A binder for this site on the nucleoside triphosphate pyrophosphatase of Candidatus Pelagibacteraceae faces a mixed chemical problem. The surface is largely helical, and its nonpolar side chains lie among lysines, aspartates and glutamates. Covering the former means taking water away from the latter.

Target sequence: MIKNIILASKSEIRKKILEKEGFDVRVEVSCVDEDIIKDSMKAEGATSISIAKSLAEHKANRISSRFSNLFVLGADQVLDFNNDQINKPNNLEEARFIMTKLQGQTHLLHSAVCVSKNGSMIWNYHETSTLKMKTISPKDLELYLEDVGIELMQKYGVYQIEGKGKKLFEKIDGDMNAIMGMPIVAVTNYFNQQA

Starting antibody Fv: VH: QVQLVQSGAEVKKPGASVKVSCKASGYTFTNHGIHWVRQAPGQGLEWVGWIFPGNGLTFYAQKFRGRVTMTRDTSISTAYMELSRLRSDDTAVYYCARESTGSFGFGIGYWGRGTLVTVSS VL: QAVLTQPPSVSGAPGQRVTISCTGSSSNIGAGQDVHWYQQLPGTAPKLLIYGDDDRPSGVPDRFSGSKSGTSASLAITGLQAEDEADYYCQSYDNSLDDDVFGGGTQLTVL

Folding the sequences together gives this model.
Amino acid sequence: MIKNIILASKSEIRKKILEKEGFDVRVEVSCVDEDIIKDSMKAEGATSISIAKSLAEHKANRISSRFSNLFVLGADQVLDFNNDQINKPNNLEEARFIMTKLQGQTHLLHSAVCVSKNGSMIWNYHETSTLKMKTISPKDLELYLEDVGIELMQKYGVYQIEGKGKKLFEKIDGDMNAIMGMPIVAVTNYFNQQA
Amino acid sequence: QVQLVQSGAEVKKPGASVKVSCKASGYTFTNHGIHWVRQAPGQGLEWVGWIFPGNGLTFYAQKFRGRVTMTRDTSISTAYMELSRLRSDDTAVYYCARESTGSFGFGIGYWGRGTLVTVSS
Amino acid sequence: QAVLTQPPSVSGAPGQRVTISCTGSSSNIGAGQDVHWYQQLPGTAPKLLIYGDDDRPSGVPDRFSGSKSGTSASLAITGLQAEDEADYYCQSYDNSLDDDVFGGGTQLTVL
């Protein structure tokens, strides 16, 4: 089994999930303006799935062109609500607005991964999780926003399923590692086939 | 150790106001929401409202809006509930009670002993 | 009429299992709102017994358990003991009132 990989992601949780499965992970990231890429793809009518797959590929390819014959894993995750991609909030007012939209509703998480070598994609995969958020009282929403804080929400979005966000959900249909940003079963199976 | 110490029993006439205090200790007062819950003699629990001492935000039960005011004094770690235009059916034990944690979904874990308010002519 | 409906009383013999129902609506329990349970011994303040539908605070015996389905919740007490004789209240949040709400209470008698 291939165990040595480069992860083209800043995400500490993605790194931890891979390490738990026995991978030796080297983190390499580049300055990628994801918002410019997302906005360009949205203007062309791309789906949320296509955006997640393209961002994962872009991250992997950019790093992979710097390292000969090494496997580079890129990843991206998109929150889709009623065919609209929900971005990370910039401030508490945006966080409140997003939470108000999602509470009591079902949304999708599209988790995409790309493996690249020598600057080119050699494998990709995505899976979709379905999450129904509880209806949240205005009092509880204010407690949640205060408890989590805007700095974490700017980094990770309005919730982290592995943390304080777990209590937000009535129903979760999907693999927890994929929801946290790494579809580890598919990734592990891919690398097992490369040995 | 979390403690909520409430002011003593009050006897009031109809039309008056009452202000019940709740002094908190054993935790950071500004980090946890405080509920007010009442119980008339021989009756069940009734939610009156909630305050977050950190910023003073309040939510009142629909039944009490316009008659209840919840405040706090962070310098002495004390929450207050004031109920105005008292009626005989406001006779009850009034509890202050703290959220179990600084987050939601964990219930009301810490309760004061209650303050009996009697409204009679 | 209470927004959350509980039977006024239940009874059981020592060692038996009893359940206490809490029936709500689509505006509270049916909307996915948490259900909490409180025990109140005579002359005392309520004590948190179950939170978040089915979790127990530290110090609450595992013979107390909670569950939720549809618009209703249930508190189960197994191995009934004399000290379990108390009033029991469910609590949730009602979206229509924008209020926290308690059930009307259930008096448990141990025969």
């Amino acid at each position: 089994m291939i165990k040595n990989i480069i992860l083209a992601s800043k995400s500490e949780i993605r790194k931890k999930i891979l390490e738990k499965e026995g991978f030796d992970v080297r983190v390499e990231v580049s300055c990628v303006d994801e918002d410019i890429i997302k906005d360009s793809m949205k203007a062309e009518g791309a789906t949320s799935i296509s955006i997640a797959k393209s961002l994962a590929e872009h991250k992997a390819n950019r790093i992979s062109s710097r390292f000969s014959n090494l496997f580079v894993l890129g990843a991206d995750q998109v929150l889709d609500f009623n065919n609209d991609q929900i971005n990370k909030p910039n401030n508490l007012e945006e966080a409140r607005f997003i939470m108000t939209k999602l509470q009591g509703q079902t949304h999708l998480l599209h988790s995409a991964v790309c493996v690249s070598k020598n600057g080119s994609m050699i494998w990709n995969y995505h899976e979709t999780s379905t999450l129904k958020m509880k209806t949240i009282s205005p009092k509880d929403l204010e407690l949640y926003l205060e408890d989590v804080g805007i700095e974490l929400m700017q980094k990770y979005g309005v919730y982290q399923i592995e943390g304080k966000g777990k209590k937000l959900f009535e129903k979760i249909d999907g693999d927890m590692n994929a929801i946290m940003g790494m579809p580890i079963v598919a990734v592990t199976n891919y690398f097992n086939q490369q040995a | 150790q979390v403690q909520l110490v409430q002011s003593g029993a009050e006897v009031k006439k109809p039309g008056a106001s009452v202000k019940v205090s709740c002094k908190a200790s054993g935790y950071t007062f500004t980090n946890h929401g405080i509920h007010w819950v009442r119980q008339a003699p021989g009756q069940g629990l009734e939610w009156v409202g909630w305050i977050f001492p950190g910023n003073g935000l309040t939510f009142y039960a629909q039944k009490f809006r316009g008659r209840v005011t919840m405040t706090r004094d962070t310098s002495i770690s004390t929450a207050y509930m004031e109920l105005s235009r008292l009626r005989s059916d406001d006779t009850a034990v009034y509890y202050c009670a703290r959220e179990s944690t600084g987050s939601f979904g964990f219930g009301i874990g810490y309760w004061g002993r209650g303050t009996l308010v009697t409204v009679s002519s | 009429q209470a927004v959350l409906t509980q039977p006024p009383s239940v009874s059981g013999a020592p060692g038996q299992r009893v359940t206490i129902s809490c029936t709500g609506s689509s505006s509270n329990i049916g909307a996915g709102q948490d259900v909490h349970w409180y025990q109140q011994l005579p002359g005392t303040a309520p004590k948190l017994l179950i939170y978040g539908d089915d979790d127990r605070p530290s110090g609450v015996p595992d013979r107390f358990s909670g569950s939720k389905s549809g618009t209703s919740a249930s508190l189960a007490i197994t191995g009934l003991q004399a000290e379990d004789e108390a009033d029991y209240y469910c609590q949730s949040y009602d979206n229509s009132l924008d209020d926290d709400v308690f059930g009307g209470g259930t008096q448990l008698t141990v025969l």

All structures and outcomes here are computed, so treat them as plausible predictions that no measurement has checked. Binder residues are marked heavy or light, and numbering runs sequentially along each chain. Each round modifies the incumbent, the best design so far, and is judged against it.

## Round 1: heavy 104

If we introduce heavy Phe104Gln, should we expect the binder to improve? No, expect a steep decline.

In the starting design, this CDR-H3 phenylalanine rests against target Asp140, Leu143, Tyr144 and Leu168. With glutamine, the antibody has no reliable placement on the target. A polar amide is probably a poor substitute for a ring on this mostly nonpolar patch.

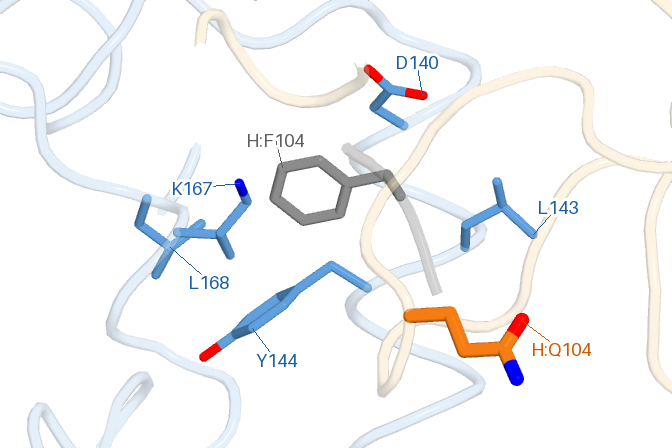
Heavy Phe104Gln is laid onto the incumbent's pose, with the old side chain gray, the new one orange, and target Asp140, Leu143, Tyr144, Lys167 and Leu168 blue. These views use one predicted model apiece and draw its polar contacts as dashes; some don't hold up in repeat predictions, and the text doesn't count them.

## Round 2: light 93

Assume light Tyr93Glu is introduced. Is binding predicted to drop? Yes, it is predicted to drop sharply.

The tyrosine, in CDR-L3, lies against target Ser137, while the glutamate variant yields no trustworthy complex. The likely cost is trading a broad aromatic surface for a charge that prefers water.

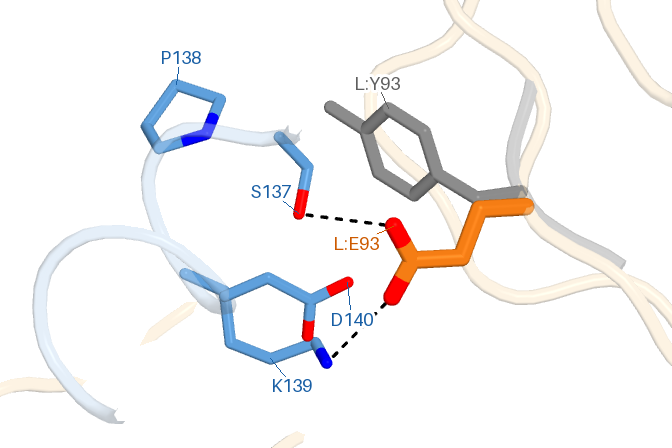
Light Tyr93Glu is shown with target Ser137, Pro138, Lys139 and Asp140.

## Round 3: heavy 104

How does heavy Phe104Lys rate as a change to binding? Very harmful, most likely.

The ring's contacts around target Leu143 and Leu168 give way to an uncertain binding position. Lysine could in principle pair with target Asp140, yet it fares badly, as glutamine does. Together they suggest that nonpolar bulk matters more here than a polar partner.

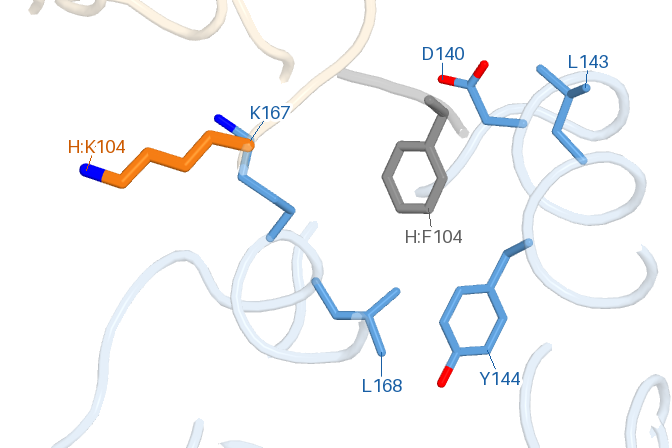
Heavy Phe104Lys is laid onto the incumbent's pose among target Asp140, Leu143, Tyr144, Lys167 and Leu168.

## Round 4: light 31

Does light Ala31Leu strengthen or weaken the complex? It is predicted to do neither, so the incumbent keeps alanine.

This CDR-L1 residue hydrogen-bonds to target Thr135 through its own backbone. Leucine preserves the bond and also leans on the threonine, without evident benefit. A backbone interaction is available to either residue, which may explain the tolerance.

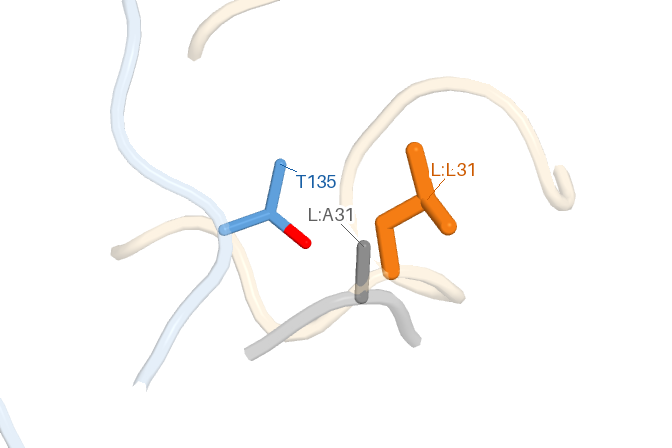
Light Ala31Leu is shown beside target Thr135.

## Round 5: light 95

If we introduce light Asn95Tyr, should we expect a better binder? Yes, improvement is expected, and this variant becomes the incumbent.

The CDR-L3 asparagine only grazes target Thr135, and tyrosine finds no consistent partner, so local contacts do not explain the gain. Elsewhere, heavy Ser103 gains a hydrogen bond to target Lys167, heavy Phe104 settles against that lysine, and light Gln33 closes on target Thr135. Light Asp55 loses its salt bridge to target Lys167. The benefit may be indirect.

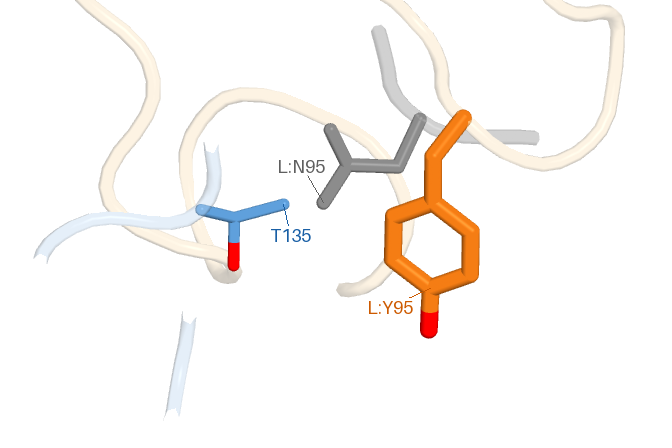
Light Asn95Tyr is shown with target Thr135.

## Round 6: heavy 103

Suppose we make heavy Ser103Leu. Is binding predicted to fall? Yes, it is predicted to fall a long way.

The incumbent's CDR-H3 serine hydrogen-bonds to target Asp147 and Lys167. With leucine, no dependable arrangement emerges. Losing the hydroxyl and pushing a larger, greasy group among charged residues could both contribute.

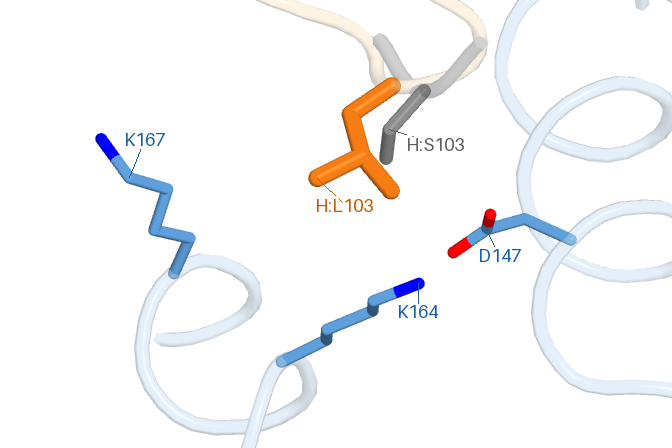
Heavy Ser103Leu is shown with target Asp147, Lys164 and Lys167.

## Round 7: light 93

How should we rate light Tyr93His for binding? Harmful, most likely.

The tyrosine now touches both target Ser137 and Pro138, whereas the histidine variant cannot be placed with confidence. Its decline is milder than glutamate's, though against a different incumbent. A smaller, more polar ring may replace only part of tyrosine's surface.

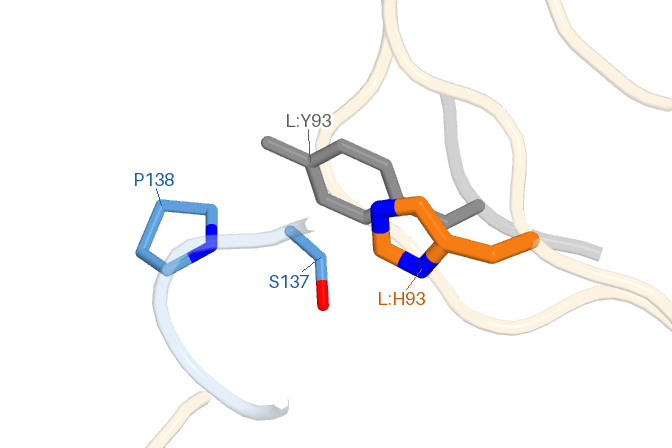
Light Tyr93His is shown beside target Ser137 and Pro138.

## Round 8: heavy 50

Does heavy Trp50Gln tighten or loosen the complex? It is predicted to loosen it greatly.

This CDR-H2 tryptophan spans target Lys139 and Leu143, and glutamine leaves the binding position unresolved. The wide indole can cover both a leucine and the hydrocarbon stem of a lysine, which a small amide presumably cannot.

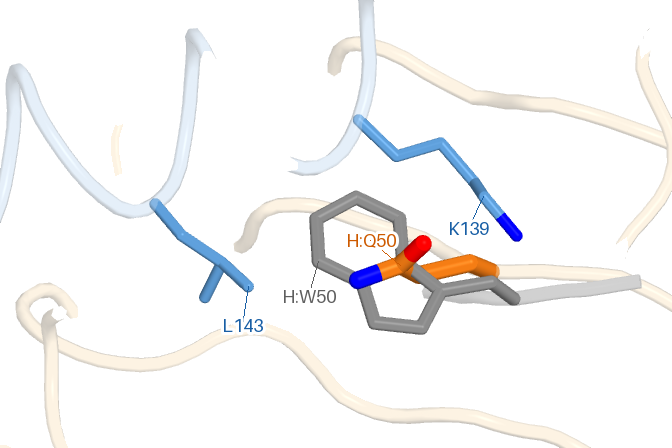
Heavy Trp50Gln is shown with target Lys139 and Leu143.

## Round 9: heavy 99 and light 98

If we introduce heavy Glu99Asn + light Asp98Tyr, should we expect an improvement? Yes, a gain is expected, and both replacements carry forward.

In CDR-H3, heavy Glu99 contacts target Leu143 but holds its negative charge close to target Asp140. The neutral asparagine only brushes the leucine. In CDR-L3, light Asp98 skims target Pro138, and its tyrosine successor makes no lasting contact. Light Gln33 also loses its packing against target Thr135.

Relief of charge repulsion is a plausible reason for the gain, but neither replacement is tested alone.

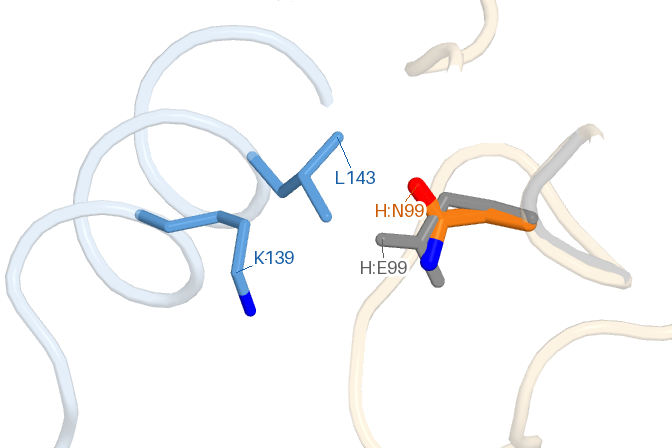
Heavy Glu99Asn is shown with target Lys139 and Leu143.

## Round 10: heavy 33

Assume heavy Gly33Arg is introduced. Is binding predicted to drop? Yes, a large drop is predicted.

The CDR-H1 glycine sits just within reach of target Leu143, and the arginine variant has no convincing fit. There may be no room for a long, charged side chain, even though glycine itself offers little contact.

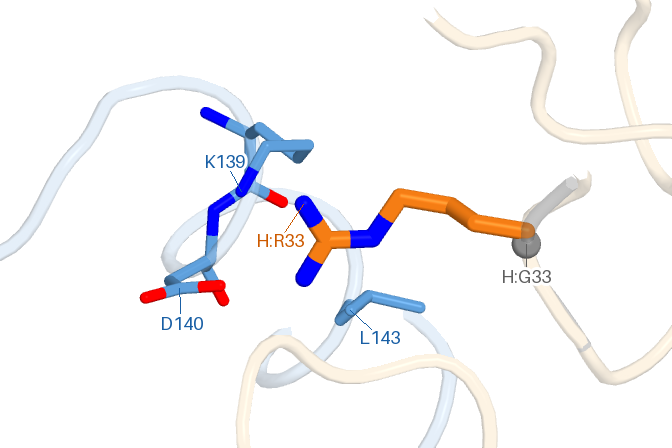
Heavy Gly33Arg is laid onto the incumbent's pose near target Lys139, Asp140 and Leu143.

## Round 11: heavy 59 and 104

How does heavy Phe59Glu + heavy Phe104Tyr rate for binding? Severely harmful, most likely.

Heavy Phe59, in CDR-H2, covers target Pro138 and Lys139. Heavy Phe104 meets target Asp140, Leu143, Tyr144, Lys167 and Leu168. The variant's placement is too uncertain to assign contacts. Both replacements add polarity where a nonpolar ring sits, but we cannot divide the blame or conclude that tyrosine alone would hurt.

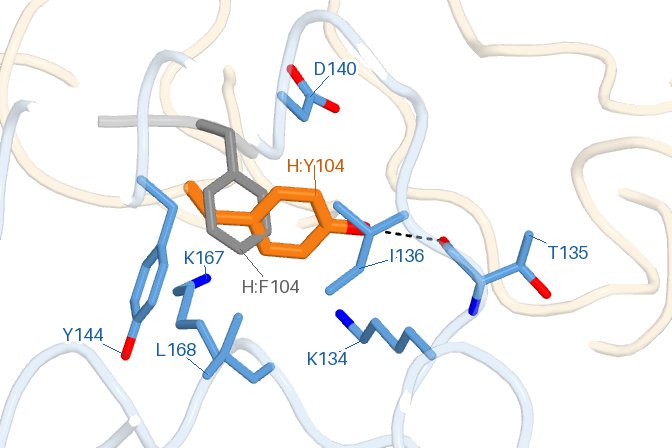
Heavy Phe104Tyr is shown among target residues including Ile136, Asp140, Tyr144, Lys167 and Leu168.

## Round 12: heavy 57

Does heavy Leu57Asp strengthen or weaken the complex? It weakens the modelled complex considerably.

The CDR-H2 leucine lies along target Glu142, while the aspartate variant finds no reliable seat. The replacement probably both removes packing surface and sets one negative charge beside another.

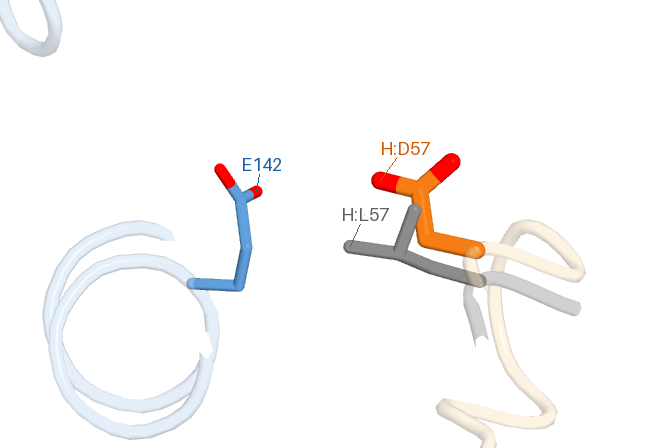
Heavy Leu57Asp is shown beside target Glu142.

## Round 13: heavy 105

If we introduce heavy Gly105Pro, should we expect the binder to improve? Yes, a large improvement is expected, making this the new incumbent.

Glycine has no regular target contact, but proline presses against target Lys167. Nearby in CDR-H3, heavy Asn99 gains packing with target Leu143, heavy Ser103 with target Lys164, and heavy Phe104 with target Ile136. Contacts lapse between heavy Phe104 and target Tyr144, and between light Tyr95 and target Thr135, an apparently marginal pairing.

Proline restricts the backbone, so it may hold the loop in a suitable shape as well as adding surface.

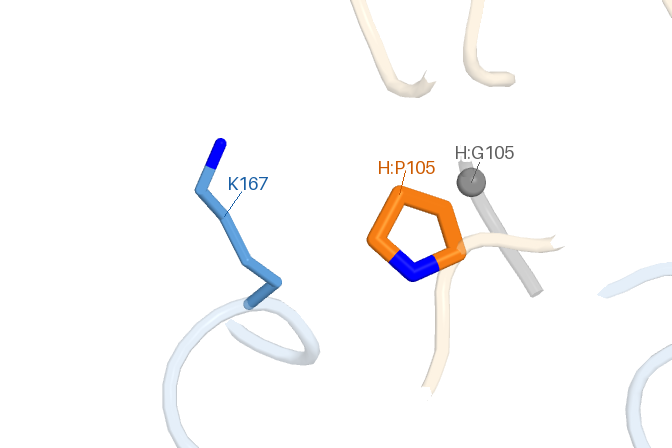
Heavy Gly105Pro is shown with target Lys167.

## Round 14: heavy 59 and light 55

Suppose we make heavy Phe59Ser + light Asp55Gly. Is binding predicted to fall? Yes, it is predicted to fall steeply.

In the incumbent, heavy Phe59 covers target Pro138 and Lys139, and light Asp55, in CDR-L2, again forms a salt bridge with target Lys167. Neither new residue keeps a steady hold on the target. Heavy Trp50 trades target Leu143 for Glu142, and heavy Phe106 trades target Asp140 for Asp147. Heavy Phe104 regains target Tyr144, while heavy Ser103 loses target Lys164. The missing ring, the missing charge or both could be responsible.

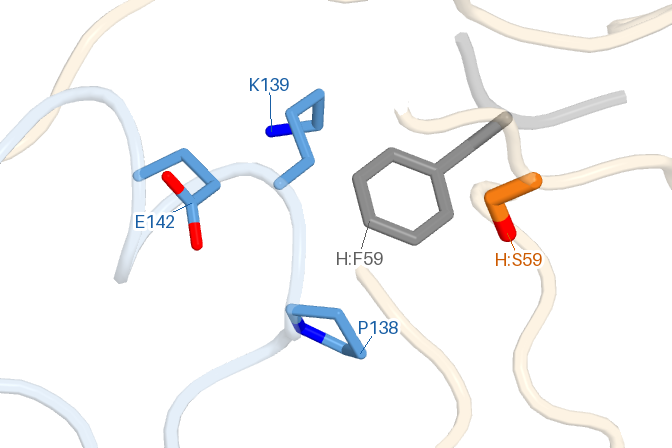
Heavy Phe59Ser is shown with target Pro138, Lys139 and Glu142.

## What this target wants

The best design of the series carries light Asn95Tyr + heavy Glu99Asn + light Asp98Tyr + heavy Gly105Pro. It ranks far above the start, and its interface is predicted with moderate confidence.

Its sequence: VH: QVQLVQSGAEVKKPGASVKVSCKASGYTFTNHGIHWVRQAPGQGLEWVGWIFPGNGLTFYAQKFRGRVTMTRDTSISTAYMELSRLRSDDTAVYYCARNSTGSFPFGIGYWGRGTLVTVSS VL: QAVLTQPPSVSGAPGQRVTISCTGSSSNIGAGQDVHWYQQLPGTAPKLLIYGDDDRPSGVPDRFSGSKSGTSASLAITGLQAEDEADYYCQSYDYSLYDDVFGGGTQLTVL

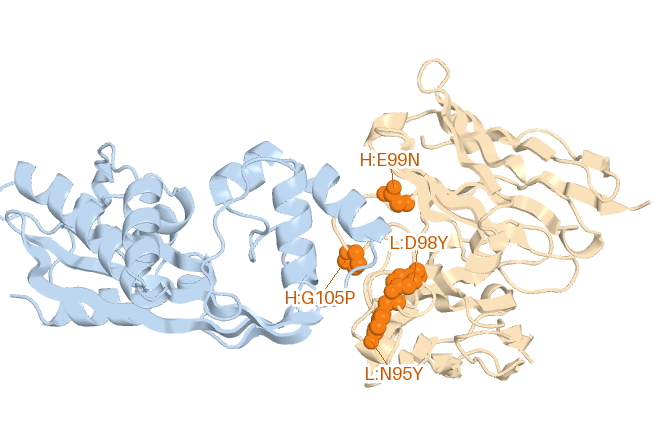
The whole final complex is shown with the target pale blue, the binder pale orange and the side chains that differ from the start as orange spheres.

The predictions favor broad aromatic and nonpolar side chains over the target's helical face. Heavy Phe104 reaches target Ile136 and Leu168, while heavy Trp50, Phe52 and Phe106 surround target Leu143. Heavy Phe59 and light Tyr93 cover target Pro138, and heavy Leu57 meets target Glu142. In CDR-H3, they also favor proline at heavy 105 and a small hydrogen-bonding residue at heavy 103. A neutral heavy 99 is supported only as part of a pair.

The light chain supplies the modelled salt bridges: Asp34 to target Lys134, Asp54 and Asp55 to target Lys167, and Asp100 to target Lys139, though none is tested alone. Light 31 accepts alanine or leucine, and tyrosine is favored at light 95 for no clear local reason.

The predictions argue against glutamine or lysine at heavy 104, smaller polar residues at heavy 50 or light 93, bulk at heavy 33 or 103, and an acid facing target Glu142.